Shaping a nanobody against the B5 domain of phenylalanine–tRNA ligase

This site mixes hydrophobic side chains with glutamates and arginines, spread over helices and a short loop. A binder has to cover the greasy parts without stranding charges or backbone polar groups away from water. The target is the B5 domain of the phenylalanine–tRNA ligase beta subunit from Cupriavidus pinatubonensis, and the binder is a 120-residue nanobody. All structures and outcomes here are computational estimates, and none has been measured.

Target sequence: PQRRPVSLRLARAERVLGIELSSAVVADVFQRLQLPFTRSQGADGEVFEVTPPSYRFDIEIEEDLIEEVARIYGFERIAA

Starting nanobody: QVQLVESGGGMVQPGGSLRLSCAASGFTFSDYAMSWVRRAPGKGPEWVSSIMRTGRITLYADSVKGRFTISRDNAKNTLYLQMNSLKPEDTALYYCAKISKNIREGFSDWGQGTQVTVSS

Modelled complex:
């Protein structure tokens, strides 16, 4: 299945969420969700290029990826 | 000094509604993600809902999806939780919590909580 990659800019994800993120944390989220990705360096820092599986039609734009990061990060950080 | 003050709790019959508020001060409210967490009698804390900086991204525990709505007003430094179709199992002390920017710290600050009691 051919899906167009969706980019996630690390700095933008941090700005939208209000949460400091590391490359390792974001990579771990995508690995747990079985979302294939590559990493590169852009003008404003690290960029993840994510290719969603065909069954994840709910992932189409950067904001969708940011929401997935928030879901996984949020659940892991809520525990006391 | 960070302060979070919850209000709006009370007693309501099953099926009723309540709207909780949390007044925030002592930090730049619009820079932080926020959560509602509840603690039922004899139980540990249970995450209810979170909202990101701008309010565009919201997350809910499965037990409250479709019944609760989290929102924020960054101009008023206030976090809200609209609770509809309340059930006895929603009875708990509800806390407003500030999410730390540092992933390893989790919640940095909590309020004192506001009591919600759902019974006939």
């Amino acid at each position: 299945p051919q899906r167009r990659p969706v980019s996630l800019r690390l700095a933008r994800a941090e700005r939208v969420l209000g949460i400091e993120l590391s490359s390792a944390v974001v990579a771990d989220v995508f690995q747990r969700l079985q979302l294939p990705f590559t990493r590169s360096q852009g003008a404003d820092g690290e960029v993840f290029e994510v290719t969603p599986p065909s069954y994840r039609f709910d992932i189409e734009i950067e904001e969708d990826l940011i929401e997935e990061v928030a879901r996984i990060y949020g659940f892991e950080r809520i525990a006391a | 000094q960070v302060q979070l003050v919850e209000s709006g709790g009370g007693m309501v019959q099953p099926g009723g509604s309540l709207r909780l508020s949390c007044a925030a001060s002592g930090f730049t409210f619009s820079d932080y993600a926020m959560s509602w967490v509840r603690r039922a009698p004899g139980k540990g804390p249970e995450w209810v809902s979170s909202i990101m900086r701008t309010g565009r991204i919201t997350l809910y525990a499965d037990s409250v999806k479709g019944r609760f709505t989290i929102s924020r007003d960054n101009a008023k430094n206030t976090l809200y939780l609209q609770m509809n179709s309340l059930k006895p199992e929603d009875t708990a002390l509800y806390y407003c919590a500030k999410i730390s920017k540092n992933i390893r710290e989790g919640f940095s600050d909590w309020g004192q909580g506001t009591q919600v009691t759902v019974s006939s």

Numbering runs sequentially along each chain, not by an antibody scheme. Residues belong to the nanobody unless labelled as the target's. Each variant is built on and compared with the parent, meaning the best design so far.

1. M52F, in CDR2, is predicted to be beneficial. Methionine lies against target L17, while phenylalanine keeps that contact and reaches target A70 too. In CDR3, I103 also picks up target I19. The ring probably fills this hydrophobic patch better than the flexible methionine, and F52 is carried forward.

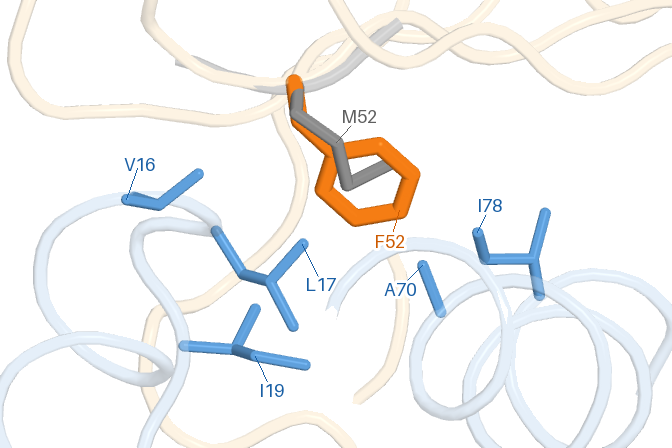
M52F beside target L17, I19 and A70, with the old side chain gray, the new one orange and target residues blue. Here and below, any dashes link polar atoms that lie close in one sampled model; the text counts only contacts that most of the models share.

2. F52M/R53D ranks far lower, with no reliable binding mode. Besides undoing the ring, it replaces a CDR2 arginine that lies along target R15 through G18 and hydrogen-bonds to the backbone of target R15. Since the starting design docks with M52, aspartate is the likelier reason the pose is lost.

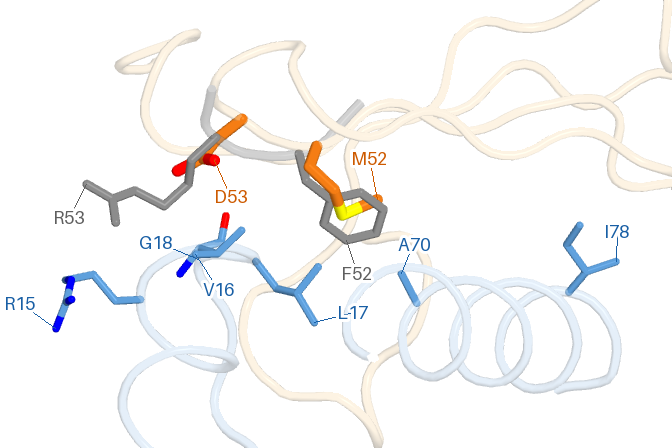
F52M/R53D with target R15 through G18, A70 and I78.

3. F52M/I99H is expected to hurt badly, and the complex cannot be modelled with confidence. F52 again reverts, while in CDR3 histidine replaces an isoleucine that only grazes target I19. Histidine is the sole difference from the start, which casts suspicion on it, but that faint contact does not explain why.

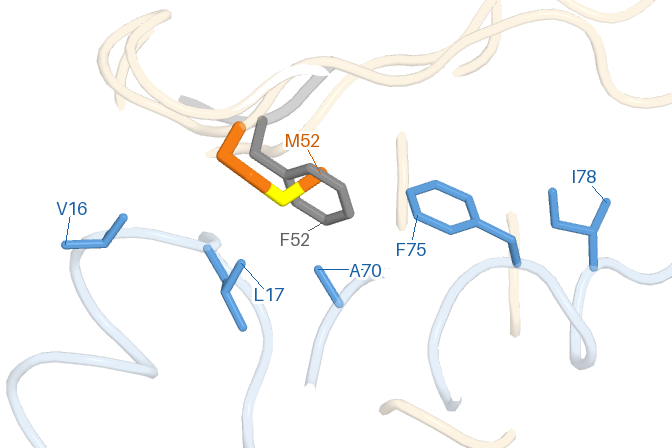
The F52M substitution near target L17, A70 and I78.

4. F52W has a strongly negative predicted effect. Phenylalanine fits against target L17 and A70, whereas tryptophan yields no convincing pose. Taken with methionine, this suggests a space that welcomes one ring but cannot accommodate the larger indole.

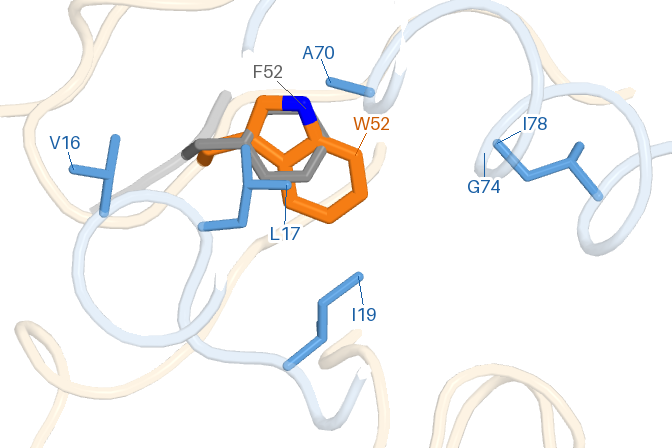
F52W among target L17, I19, A70 and I78.

5. D31P, in CDR1, ranks lower. Aspartate only brushes target G18, and with proline the placement of the nanobody becomes uncertain. Proline restricts the backbone and removes an amide hydrogen, so it may disturb the loop.

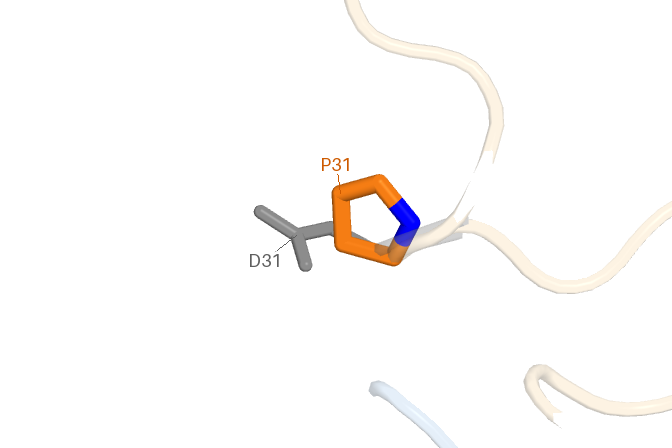
D31P, with no target residue close enough to draw.

6. D31T is predicted to be deleterious. Threonine skims target G18 just as aspartate does, and I103 even gains target I78. The contacts do not account for the decline, and D31 stays.

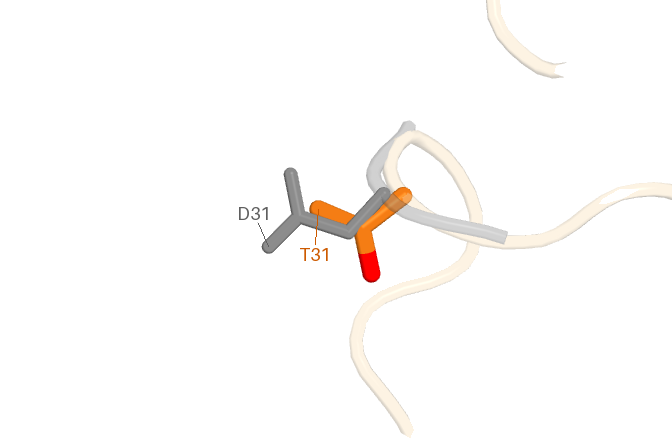
D31T, with no target residue within drawing range.

7. With A33Q, the modelled interaction gets much weaker. This CDR1 alanine sits just within reach of target L17, and glutamine leaves no dependable pose. There may be too little room for a longer side chain.

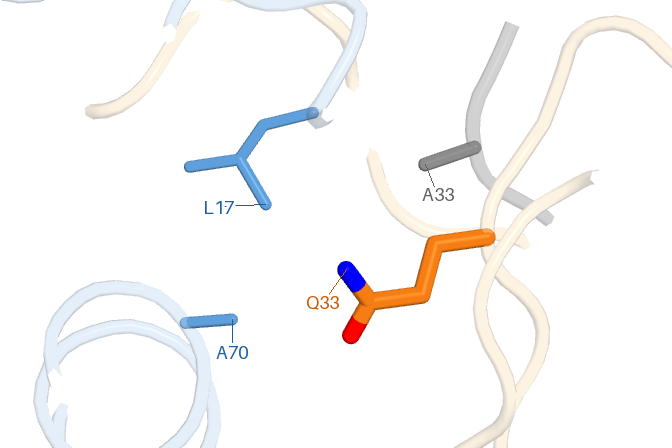
A33Q with target L17 and A70.

8. L59F/S100E is expected to hurt. In CDR2, phenylalanine retains leucine's contacts with target A70 and R71 and adds target F75. In CDR3, glutamate remains as marginal to target I19 as serine is. Extra contact thus does not guarantee a better design, though the cost cannot be assigned to either substitution.

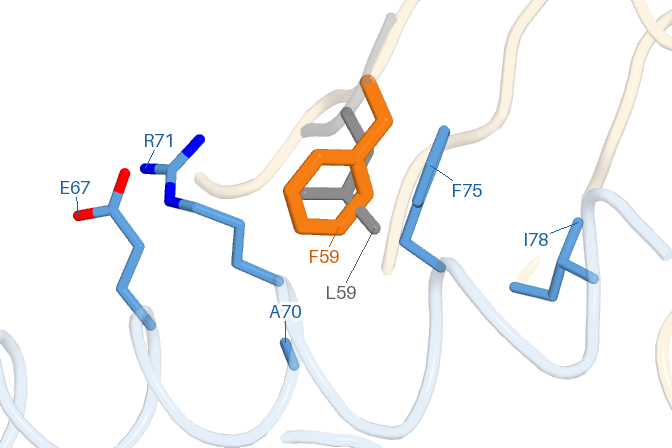
L59F near target A70, R71 and F75.

9. I57N, in CDR2, ranks higher and joins the parent. Isoleucine rests on target I66 and E67, whereas asparagine lies against target L17 and A70. Framework W47 gains target A79, S50 gains target I78 and F52 gains target I19, while L59 loses target A70. A polar amide may suit the acidic edge of the patch better, letting its neighbours settle in.

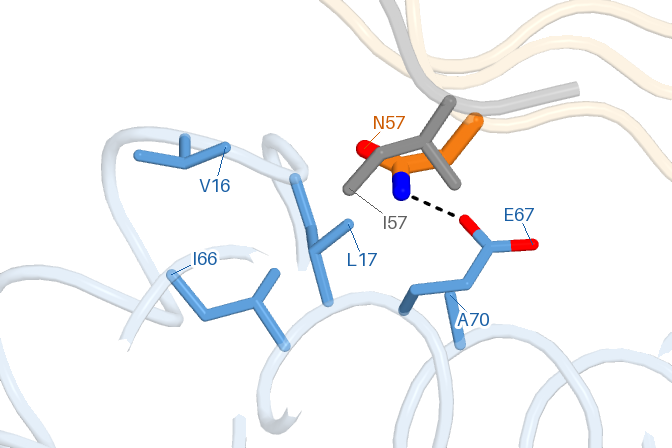
I57N with target L17, I66, E67 and A70.

10. For T54V/N102T, the predicted effect is strongly negative, and no trustworthy complex emerges. In the parent, T54 in CDR2 makes only glancing contact with target V16, as does N102 in CDR3 with target E20. Losing a hydroxyl or an amide could matter, but such light contacts leave the cause open.

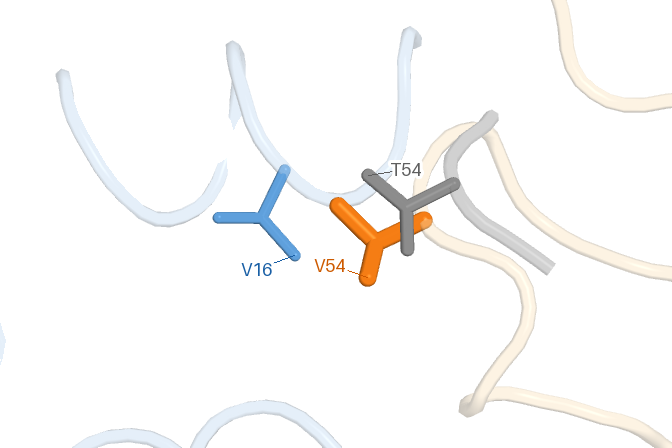
T54V next to target V16.

11. With I99N/K101Y, the modelled interaction gets stronger, and both CDR3 substitutions are kept. Tyrosine preserves lysine's packing and backbone-to-backbone hydrogen bond with target E20, spreads onto target G18 and I19, and hydrogen-bonds to the latter's backbone. N102 now touches and hydrogen-bonds to target E20. Meanwhile, position 99 largely withdraws from target I78, and R53 loses its packing against target R15. Better coverage of the target loop is a plausible explanation, although neither substitution is tested alone.

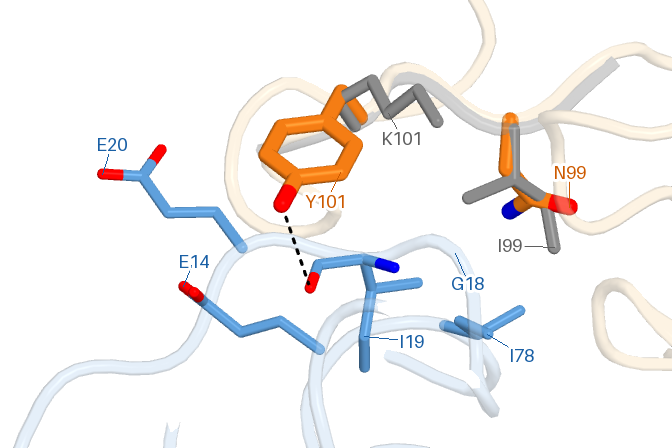
I99N/K101Y with target G18, I19, E20 and I78.

12. R53A/F107Y ranks far higher and becomes the parent. Alanine gives up arginine's hydrogen bond to target R15 and its packing against target L17 and G18. However, the backbone at 53 now bonds to that of target V16 as well as L17, and T54 adds packing and its own backbone bond to target V16. In CDR3, tyrosine has less contact with target I78 than phenylalanine does. Closer backbone pairing may outweigh the costs: L59 leaves target R71, the newly gained hydrogen bonds of Y101 and N102 disappear, and R56 approaches the like-charged target R12. The credit belongs to the pair.

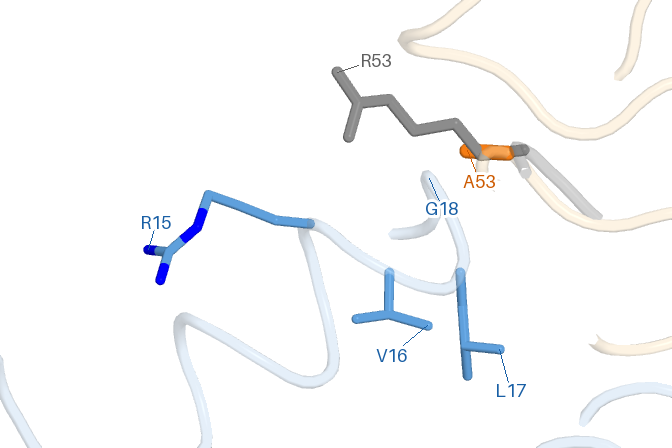
R53A alongside target R15, V16, L17 and G18.

13. L59E/Y101H is predicted to be strongly deleterious, with no credible docking arrangement. L59 by now rests on target G74 and F75, where a carboxylate would probably be costly to bury. Histidine also offers less surface than tyrosine to target G18 through E20. Either change could be responsible.

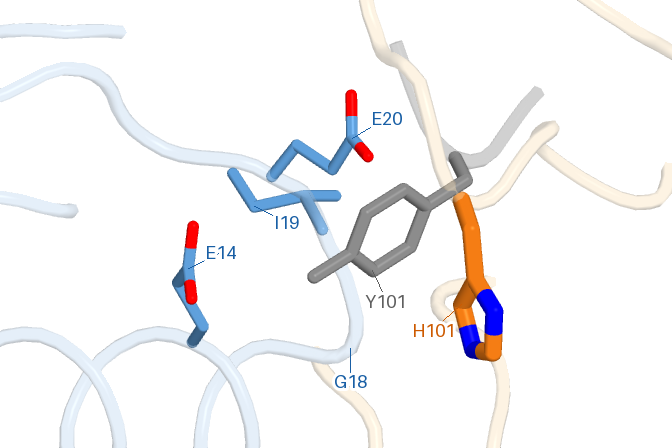
Y101H by target G18, I19 and E20.

14. A33I/R104I is expected to hurt greatly, leaving the binding geometry unresolved. A33 lightly touches target L17 through I19, so isoleucine might crowd that stretch, as proposed for glutamine. In CDR3, R104 lies against target R77 despite their shared charge. Removing that repulsion does not rescue the pair, and its separate effect is unknown.

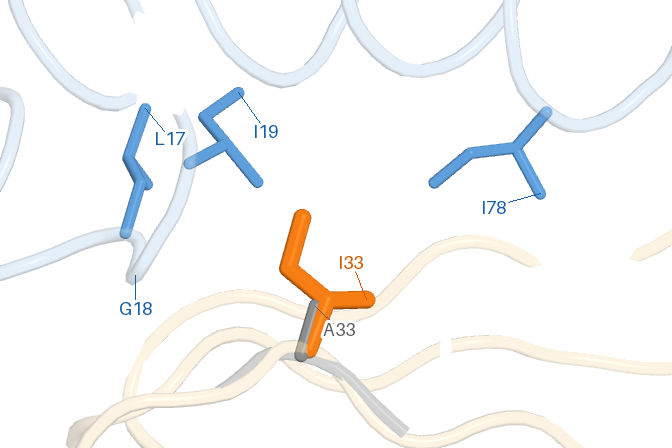
A33I laid onto the parent's pose, with target L17, G18, I19 and I78.

15. A53Y/N99G ranks much lower, and the nanobody adopts a different pose. The backbone bonds from 53 to target V16 and L17 give way to tyrosine contacts with target R12, V16 and E63, including a hydrogen bond to the backbone of target E63. Position 99 trades a faint contact with target I78 for faint ones with target V16 and L17. The ring may obstruct backbone pairing, or glycine may loosen CDR3.

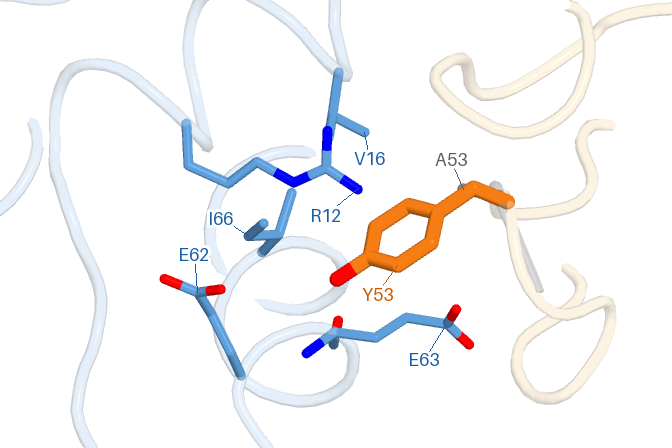
A53Y with target R12, V16 and E63, the parent laid onto the new pose.

16. S35Y/S50D has a large negative predicted effect and gives no reliable complex. S35 in CDR1 grazes target I78, and S50 in CDR2 sits directly against it. A bulky ring and a charge are both plausible misfits beside this hydrophobic residue, but their effects cannot be separated.

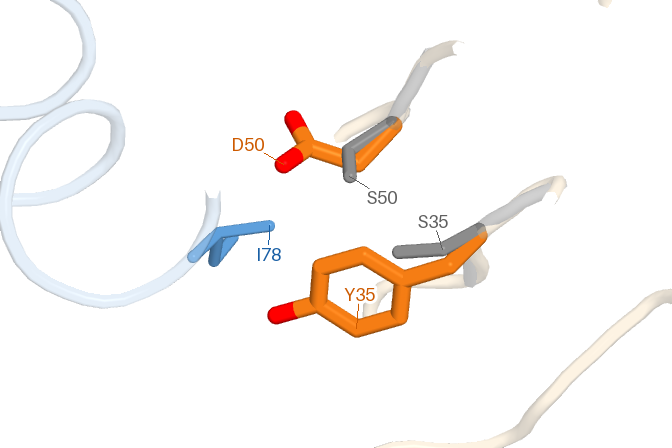
S35Y/S50D laid onto the parent's pose near target I78.

17. A53I/Y101V makes the modelled interaction far weaker, and no pose is well supported. In the parent, both positions form backbone hydrogen bonds, A53 with target V16 and L17 and Y101 with target E20. Branched isoleucine may crowd the first pairing, while valine probably cannot cover the target loop as tyrosine does.

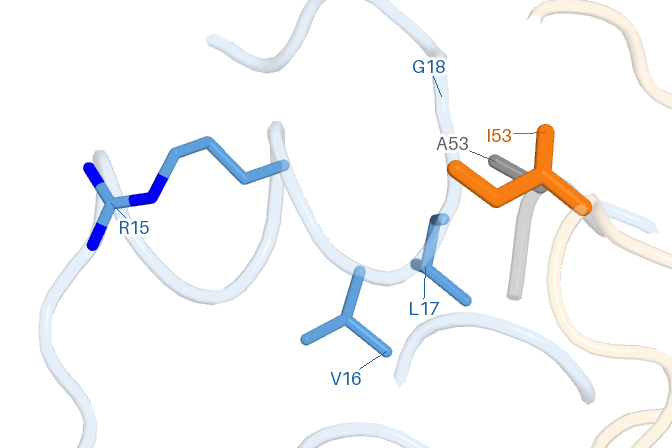
A53I beside target R15, V16, L17 and G18.

The best design overall is variant 12, which carries M52F/R53A/I57N/I99N/K101Y/F107Y and is predicted to bind far better than the start.

Final sequence: QVQLVESGGGMVQPGGSLRLSCAASGFTFSDYAMSWVRRAPGKGPEWVSSIFATGRNTLYADSVKGRFTISRDNAKNTLYLQMNSLKPEDTALYYCAKNSYNIREGYSDWGQGTQVTVSS

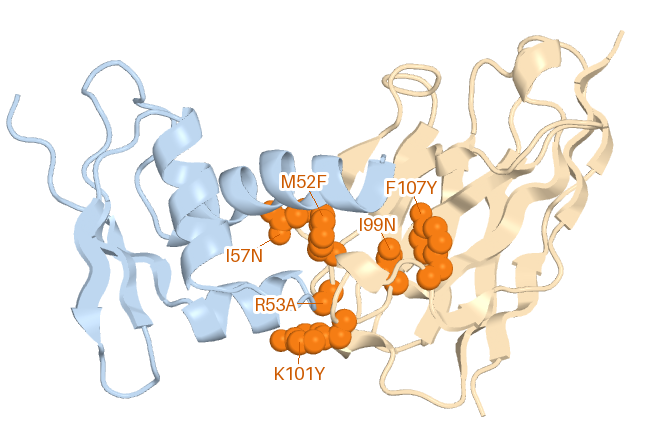
The whole final complex, with the target pale blue, the nanobody pale orange and side chains that differ from the start as orange spheres.

For this target, the predictions favor a hydrophobic centre bordered by backbone hydrogen bonds. Phenylalanine is the best residue tried at 52, where it meets target L17, I19, A70 and I78. W47 and L59 together cover target G74, F75, I78 and A79, while I103 lies against target I19, Y73, R77 and I78. At the edge, polar N57 is preferred to isoleucine and hydrogen-bonds to target E67 in the final model, and R56 forms a salt bridge with target E63.

Along target V16 through E20, the favored arrangement is a small A53 and its neighbour T54 pairing with the backbone, plus an aromatic Y101 covering the loop. A53 and Y101 arrive with Y107 and N99 respectively, so their individual contributions remain inferences.

The predictions argue against tryptophan at 52, added bulk at 33, and proline or threonine at 31. More tentatively, because the evidence comes from paired substitutions, they disfavor acidic residues at 50, 53 and 59, tyrosine or isoleucine at 53, tyrosine at 35, and histidine or valine at 101.